# Fitting a nanobody to a DUF1285 domain-containing protein

How can a binder cover nonpolar side chains while satisfying the polar groups beside them? This site on a DUF1285 domain-containing protein from Pseudomonadota mixes valine, proline, leucine and methionine with serines, acidic residues and exposed backbone. Burying carbon is generally favorable, but burying a polar group without a partner has a cost.

Target sequence: MAIAADGTWYHEGVPIKRTELWQLFAGILRREGDSEFYLVTPVEKCRVKVVLHPLIIIDFSSSVGTDGPQLSASLNAGGCFPVSADYPLKPESRAGGAAYIELPHGLTALCSRSAWYRLVDMADEAHSIVSHGSRFFLA

Starting binder, a 114-residue nanobody (VHH): QVQLVESGGGLVQAGGSLRLSCAASGSISSANFIGWYRQAPGKQRELVAAILFKSDIKYADSVKGRFTLSRDNAKNTVYLQMNSLKPEDTAVYYCNVLIGGDYWGQGTQVTVSS

Predicted structure:
């Protein structure tokens, strides 16, 4: 099992095209103490080769809360995460200036091209995003 | 440092209109947040309207359809057009801008009589 740099899942060199199938696998994906990724079940764990990041941010949405602006990241595997000190945005130097978010279970998600361009358009003159009371630099 | 000065408050009868202005001492066009808050005596400060991430405009439910947030980047000014005013809109209105730092104006009083 492998996940390509663009987030495509492969089984024995063949792309998994059924979205519901690889999303199910994403739900049991964990980064372990050896910094490797595994599909973890009650009875076994299977190593997954991850080329860059295991997940993809496909969109952002915004709202206002007690601490001011709030930005939320939507993932290709489903679910949303607040851009916050618990789930920080960080620059990814290997991806030509994109950003990624840190997630539970040691996982990460890289901005898609369209999500990245939206994020850059949102950023201030310092190339930063304030969300949930914290400031994150995109470069 | 950015300085913010609110104006346009005053006394108005219910059903009337006011336009609040927030003039900034420098450019705020790239701000992550530009917003209006209000605080009535004995109550917590609450969000009224905001521009998020330069383009996403949000309103409190209590003011939707009555208030309109806008800006003039050339004048470094943000406006709150308040229509169909009600006595419960009576408060001090504050401008807040997040641009490198967190900046607040001193507030402008709005009083809506019945």
């Amino acid at each position: 099992m492998a996940i390509a740099a663009d987030g495509t899942w492969y089984h024995e060199g063949v792309p998994i095209k059924r979205t519901e199938l690889w999303q199910l696998f994403a739900g049991i994906l964990r980064r372990e103490g050896d910094s490797e990724f595994y599909l973890v079940t009650p009875v076994e764990k299977c190593r997954v080769k991850v080329v860059l990041h295991p997940l993809i941010i496909i969109d952002f949405s915004s709202s206002v809360g007690t601490d001011g602006p709030q930005l939320s990241a939507s993932l290709n595997a489903g679910g949303c995460f607040p851009v916050s000190a618990d789930y920080p945005l960080k620059p990814e130097s290997r991806a030509g200036g994109a950003a990624y978010i840190e997630l539970p279970h040691g996982l990460t998600a890289l901005c898609s091209r369209s999500a990245w361009y939206r994020l850059v358009d949102m950023a201030d003159e310092a190339h930063s995003i304030v969300s949930h009371g914290s400031r994150f630099f995109l470069a | 440092q950015v300085q913010l000065v609110e104006s346009g408050g005053g006394l108005v009868q219910a059903g009337g209109s006011l336009r609040l202005s927030c003039a900034a001492s420098g450019s705020i066009s790239s701000a992550n947040f530009i917003g209006w808050y209000r605080q009535a005596p004995g109550k917590q400060r609450e969000l009224v309207a905001a521009i998020l991430f330069k383009s996403d405009i949000k309103y409190a439910d209590s003011v939707k359809g009555r208030f309109t947030l806008s800006r003039d980047n050339a004048k470094n000014t943000v406006y709150l057009q308040m229509n169909s005013l009600k006595p419960e809109d009576t408060a001090v209105y504050y401008c807040n801008v997040l641009i490198g730092g967190d900046y607040w104006g001193q507030g402008t009083q709005v009083t809506v009589s019945s």

All structures and binding outcomes here are computed predictions, not measurements. Residues are numbered sequentially along each chain, without an antibody numbering scheme. Target residues are marked as such, and all others belong to the binder. The starting design is the first running best.

## Around the target's V64 and the binder's CDR3

Q: Estimate whether L52N improves, impairs or maintains binding.

A: It likely impairs it. L52, in CDR2, rests against target S62, S63, V64 and P69. Asparagine is similar in size but polar, and probably makes a poor neighbor for valine and proline. The variant has no reliable pose to confirm this.

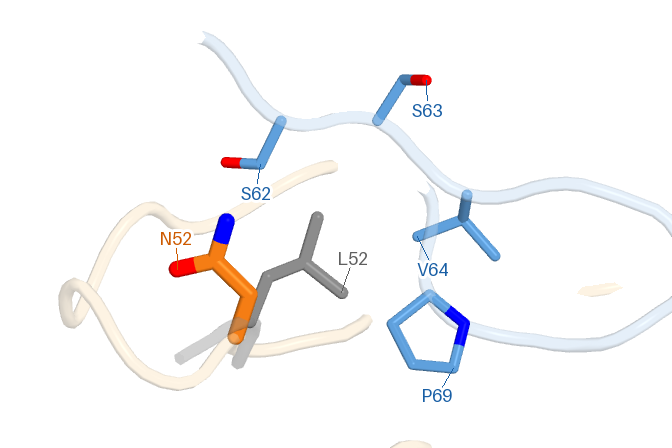
L52N laid onto the earlier pose, with the old side chain gray, the new one orange, and target S62, S63, V64 and P69 blue. Here and below, any dashes link polar atoms that lie close in one sampled model; a bond that most other predictions lack is treated as absent in the text.

Q: Does I99L weaken or strengthen binding?

A: Neither; predicted binding holds about steady. I99, in CDR3, makes no consistent contact with the target, so exchanging it for an isomer plausibly matters little. The variant's placement is uncertain, and I99 stays.

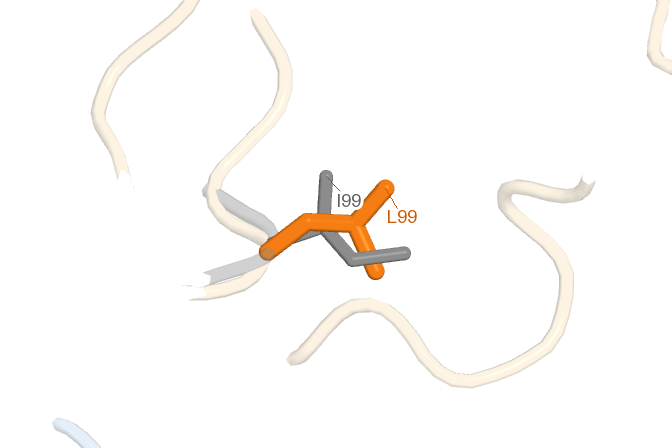
I99L, with no target residue near enough to draw.

Q: How is binding affected by A50M?

A: Negatively, the prediction says. A50, in CDR2, only grazes target V64. Methionine offers more nonpolar surface, but there may be no room for its length. Without a dependable pose, crowding remains a guess.

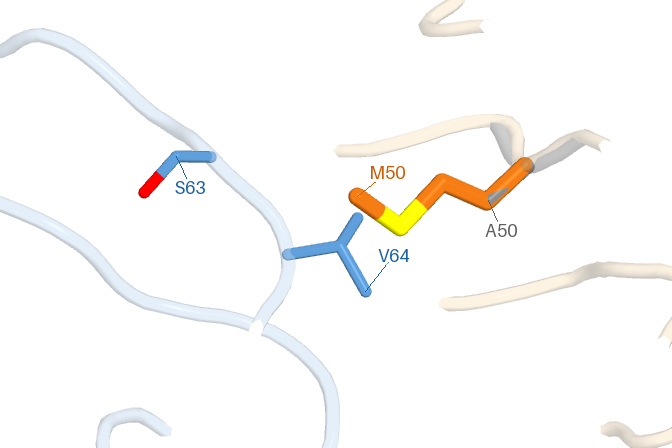
A50M placed on the earlier pose, beside target S63 and V64.

## CDR1 and CDR2 along the target's strands

Q: Is F53W expected to enhance or reduce affinity?

A: It is expected to enhance it. F53, in CDR2, lies against target S62, P69, L71, M122 and I129. Tryptophan keeps these neighbors, reaches target Q70 and hydrogen-bonds to the backbone of target V130. Its ring NH, a donor that phenylalanine lacks, may explain the gain. Elsewhere, N32 gains a hydrogen bond to target D124, and L52 loses touch with target S62. W53 joins the running best.

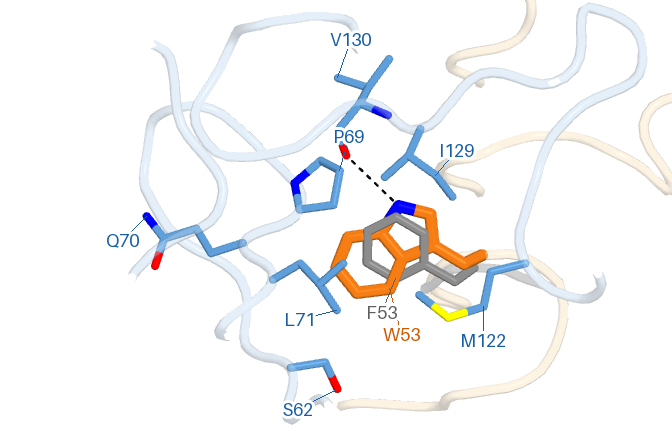
F53W among target S62, P69, Q70, L71, M122, I129 and V130.

Q: Should the S30R+A50P variant bind worse than the running best?

A: Yes, it is predicted to bind worse. S30, in CDR1, touches target D124 and E125 and hydrogen-bonds to the latter's backbone, while A50 lies at the edge of target V64. Arginine might suit those acids but could lose serine's close fit, and proline could distort the binder's strand. No clear pose emerges, and neither mutation can be blamed alone.

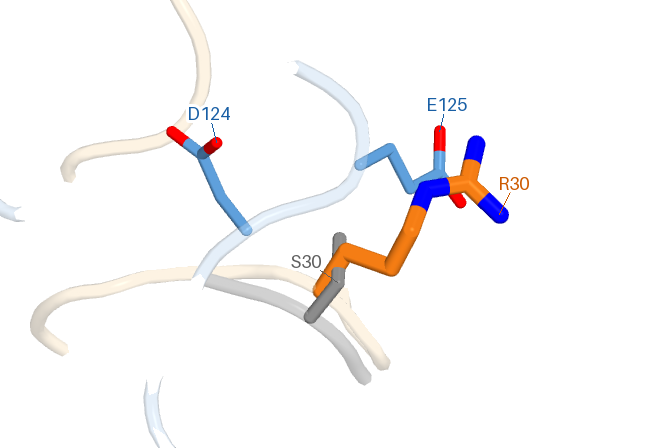
S30R overlaid on the earlier pose, near target D124 and E125.

Q: Estimate whether K54W+K58L improves, impairs or maintains binding.

A: It likely impairs it severely. Both CDR2 lysines hydrogen-bond to target backbone: K54 at target D121 and A123, and K58 at target S62. K54 also leans on target M122, and K58 on target S62 and V64. Neither replacement has lysine's charged tip. The variant cannot be placed reliably, and this trial does not separate the two effects.

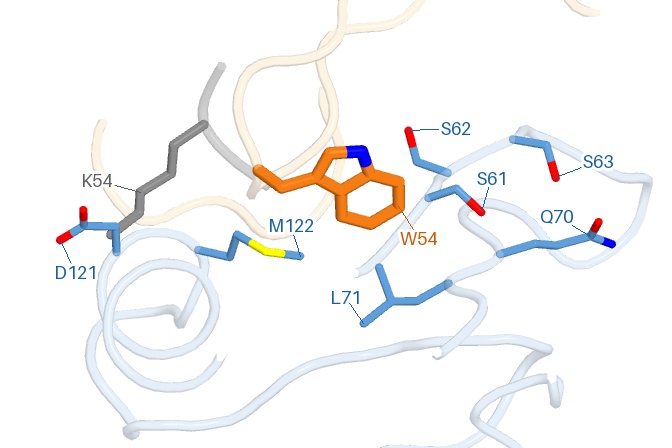
K54W from the double mutant, laid onto the earlier pose near target S62, Q70, L71, D121 and M122.

Q: Does L52I weaken or strengthen binding?

A: It greatly weakens predicted binding. In the running best, L52 sits against target S63 and V64. Isoleucine is just as nonpolar but branches closer to the backbone, which suggests that shape matters here. Its own contacts are unresolved.

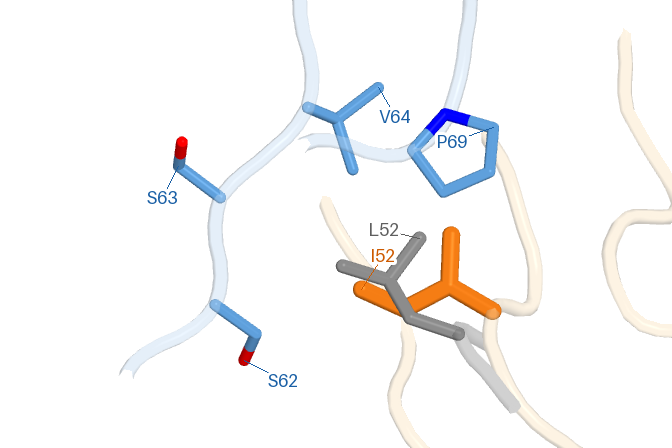
L52I beside target S62, S63, V64 and P69.

Q: How is binding affected by K54W alone?

A: Very negatively, in the prediction, so this mutation does not need K58L to do harm. The variant has no trustworthy pose, but a rigid indole probably cannot bridge the backbone of target D121 and A123 as lysine does.

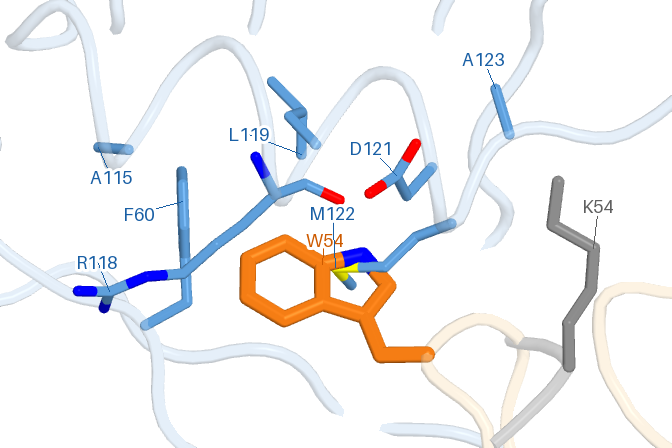
K54W set on the earlier pose, near target R118, L119, D121, M122 and A123.

Q: Is N32R expected to enhance or reduce affinity?

A: It is expected to reduce it sharply. N32, in CDR1, hydrogen-bonds to target D124 and the backbone of target S128 and V130, while nestling against target I129 and V130. Arginine also donates hydrogen bonds, but is probably too long for this arrangement. No convincing pose is found.

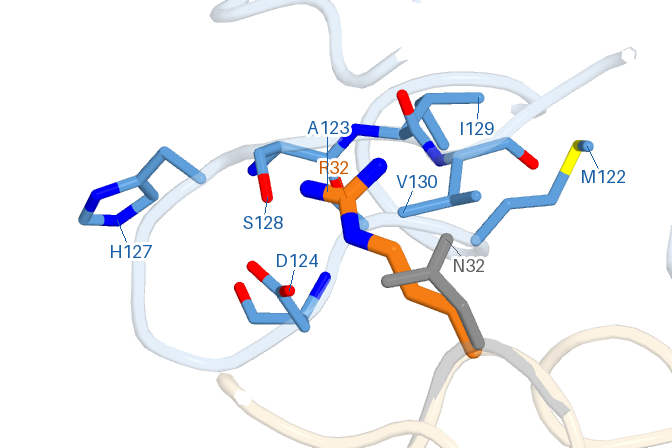
N32R laid onto the earlier pose, near target D124, S128, I129 and V130.

Q: Should the F33E variant bind worse than the running best?

A: Yes, it is predicted to bind far worse. F33, in CDR1, covers target V64 and P69. Glutamate removes the ring and would put a charge against side chains that cannot compensate it. That is a likely cause, although the variant's position is uncertain.

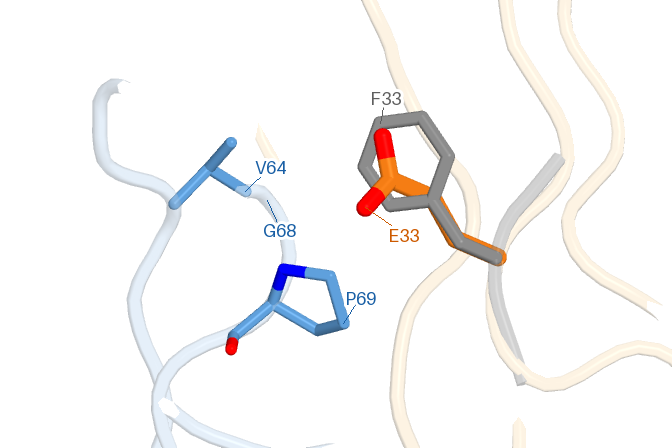
F33E overlaid on the earlier pose, beside target V64, G68 and P69.

Q: Estimate whether K54F improves, impairs or maintains binding.

A: It likely impairs it greatly, and no firm pose results. Phenylalanine's side chain cannot donate hydrogen bonds to the backbone of target D121 and A123. With both aromatic replacements faring badly, lysine's flexible reach and polar tip seem more useful than added bulk near target M122.

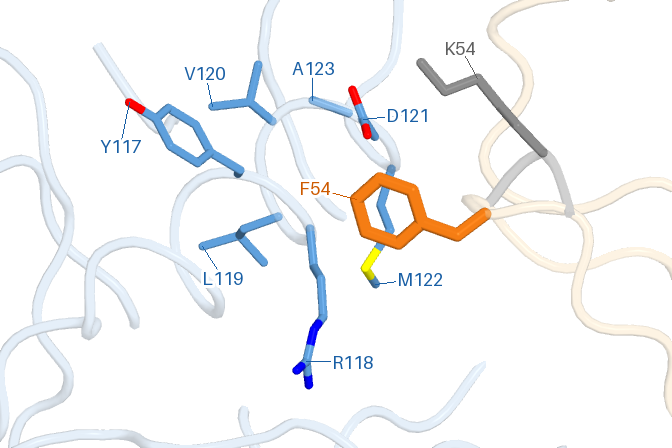
K54F placed on the earlier pose, near target R118, V120, D121, M122 and A123.

Q: Does L52T weaken or strengthen binding?

A: It weakens predicted binding by a wide margin. Threonine is shorter than leucine, polar like asparagine and branched near the backbone like isoleucine. Its contacts cannot be assigned, but all three replacements suggest that leucine's particular shape suits target S63 and V64. The running best still carries only F53W.

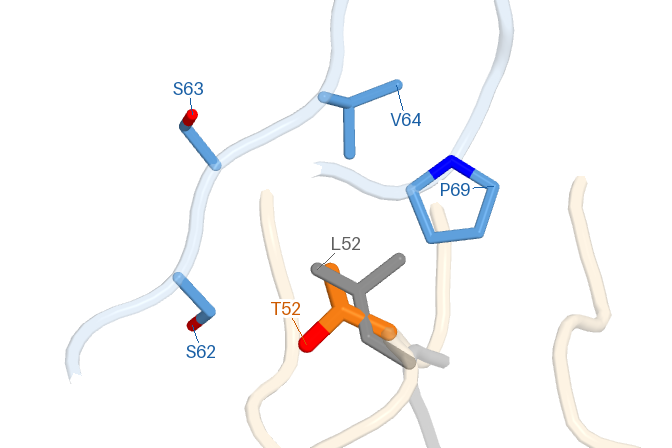
L52T set on the earlier pose, beside target S62, S63, V64 and P69.

## The binder's loops around target V130

Q: How is binding affected by L98I?

A: Very positively, according to the prediction. L98, in CDR3, touches target P69 and V130, whereas isoleucine keeps only the valine contact. N32 also loses its hydrogen bond to target D124. These contacts do not explain the large gain, though isoleucine might favor a useful loop shape. I98 joins W53 in the running best.

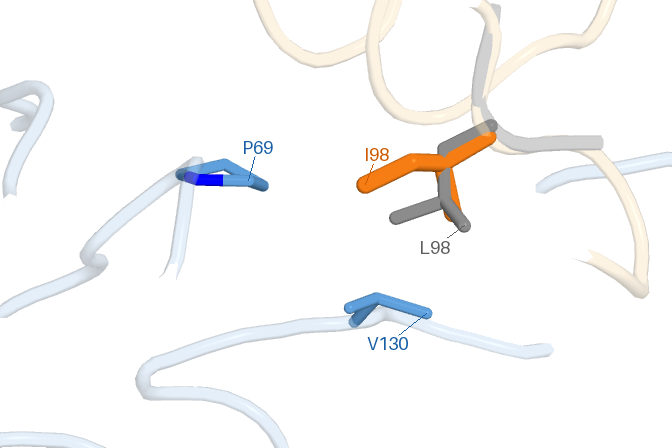
L98I beside target P69 and V130.

Q: Is N32Y expected to enhance or reduce affinity?

A: It is expected to reduce it greatly. N32 still hydrogen-bonds to the backbone of target S128 and V130 and lies against target I129 and V130. Tyrosine's large ring probably cannot fit where the compact amide does, and the variant lacks a credible pose.

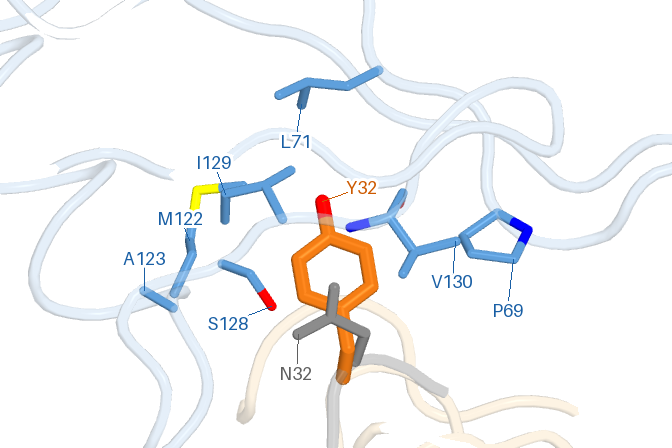
N32Y laid onto the earlier pose, near target M122, S128, I129 and V130.

Q: Should the W53Y+G100W variant bind worse than the running best?

A: No, it is predicted to bind better. Y53 preserves tryptophan's contacts, including the hydrogen bond to the backbone of target V130, presumably through its hydroxyl. In CDR3, G100 only brushes target D124 and R135, while W100 rests on target E125 and hydrogen-bonds through its own backbone to target R135. L52 also regains contact with target S62. Either mutation could supply the gain, and both are carried forward.

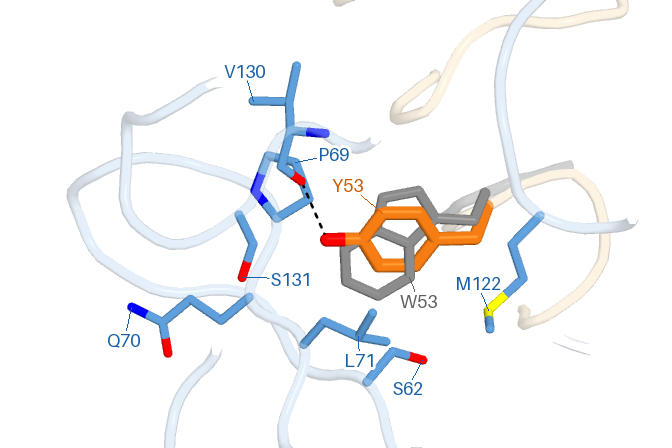
W53Y among target S62, P69, Q70, L71, M122, V130 and S131.

Q: Estimate whether W100G+G101D improves, impairs or maintains binding.

A: It likely improves it. Restoring G100 gives up the target E125 contact and the hydrogen bond to target R135, leaving light touches on target D124, V130 and R135. G101 grazes target R135, but D101 has no stable partner on the target. N32 also stops packing against target V130, and K54 against target M122.

The contacts do not account for the gain. Longer-range attraction between aspartate and target R135 is possible, but neither mutation is isolated. The running best now carries Y53, I98 and D101, with glycine back at position 100.

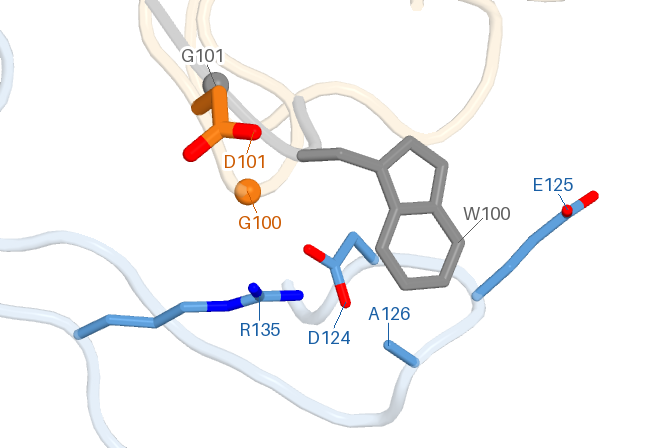
W100G+G101D near target D124, E125, A126 and R135.

Q: Does N32Q weaken or strengthen binding?

A: It sharply weakens predicted binding. N32 now hydrogen-bonds to the backbone of target M122 and V130 and touches target I129. Glutamine keeps all this, adding a bond to the backbone of target S128 and contact with target D124. However, S30 loses its bond to the backbone of target E125, and Y53 loses contact with target I129. The extra methylene may push neighboring residues out of place, so more local contacts need not mean a better interface.

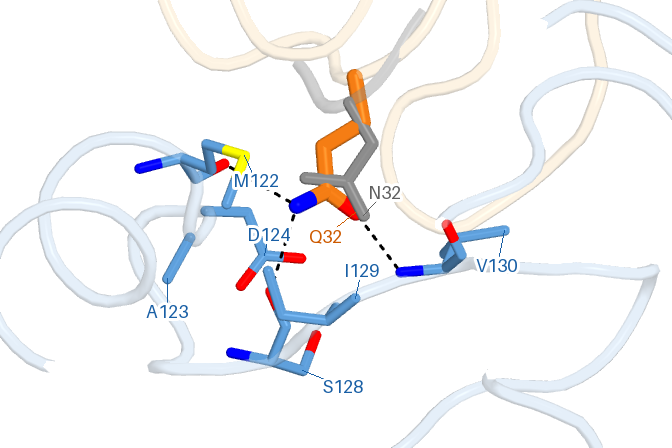
N32Q among target M122, A123, D124, S128, I129 and V130.

Q: How is binding affected by N32S+Y53K?

A: Very negatively, as computed. Serine may be too short to reach the backbone of target M122 and V130. Lysine replaces the ring lying against target P69, L71, M122 and I129 with a charged, flexible chain. The pose is unresolved, and either mutation or both could be responsible.

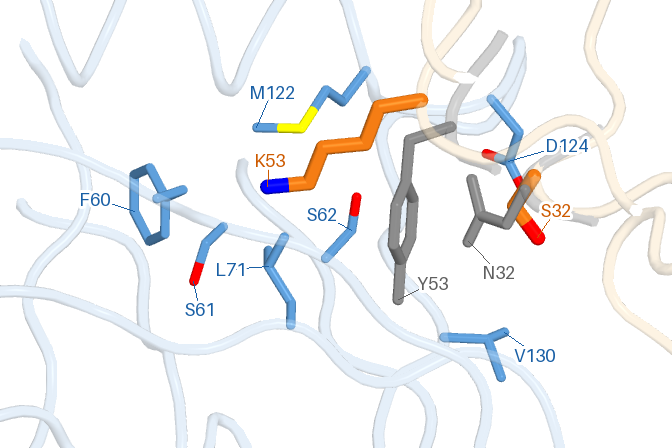
N32S+Y53K overlaid on the earlier pose, near target S62, L71, M122, D124 and V130.

## The whole interface

The best design overall carries F53Y+L98I+G101D. It is predicted to bind far better than the start, and its interface is modelled with confidence.

Final sequence: QVQLVESGGGLVQAGGSLRLSCAASGSISSANFIGWYRQAPGKQRELVAAILYKSDIKYADSVKGRFTLSRDNAKNTVYLQMNSLKPEDTAVYYCNVIIGDDYWGQGTQVTVSS

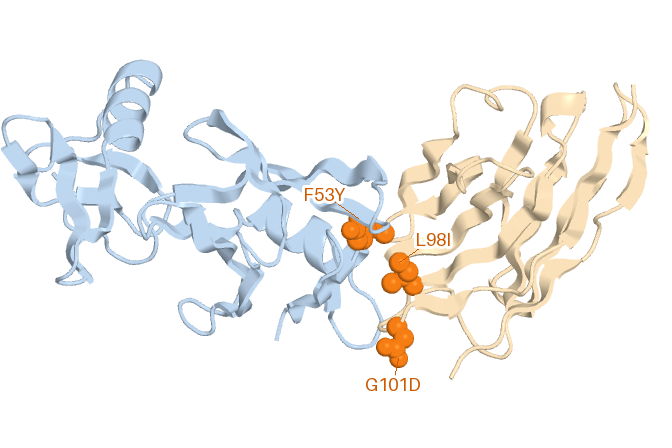
The final complex, with the target pale blue, the binder pale orange and side chains that differ from the start as orange spheres.

The predictions favor an aromatic residue that can donate a hydrogen bond at binder position 53, covering target P69, L71, M122 and I129 while reaching the backbone of target V130. Around it, they favor nonpolar side chains of particular shapes: F33 and L52 against target V64, which framework L47 also touches, and I98 against target P69 and V130. Leucine and isoleucine are not interchangeable, since position 52 prefers the first and position 98 the second.

For the target's exposed backbone, they favor the short amide of N32 and the long, charged chain of K54. S30 and D56 add hydrogen bonds to target E125 and S62, respectively, though neither is varied alone. G100 with D101 is favored as a pair, for reasons that remain unclear.

The predictions argue against larger side chains at position 32, aromatic rings at 54, an acid at 33, methionine at 50, and polar or beta-branched residues at 52.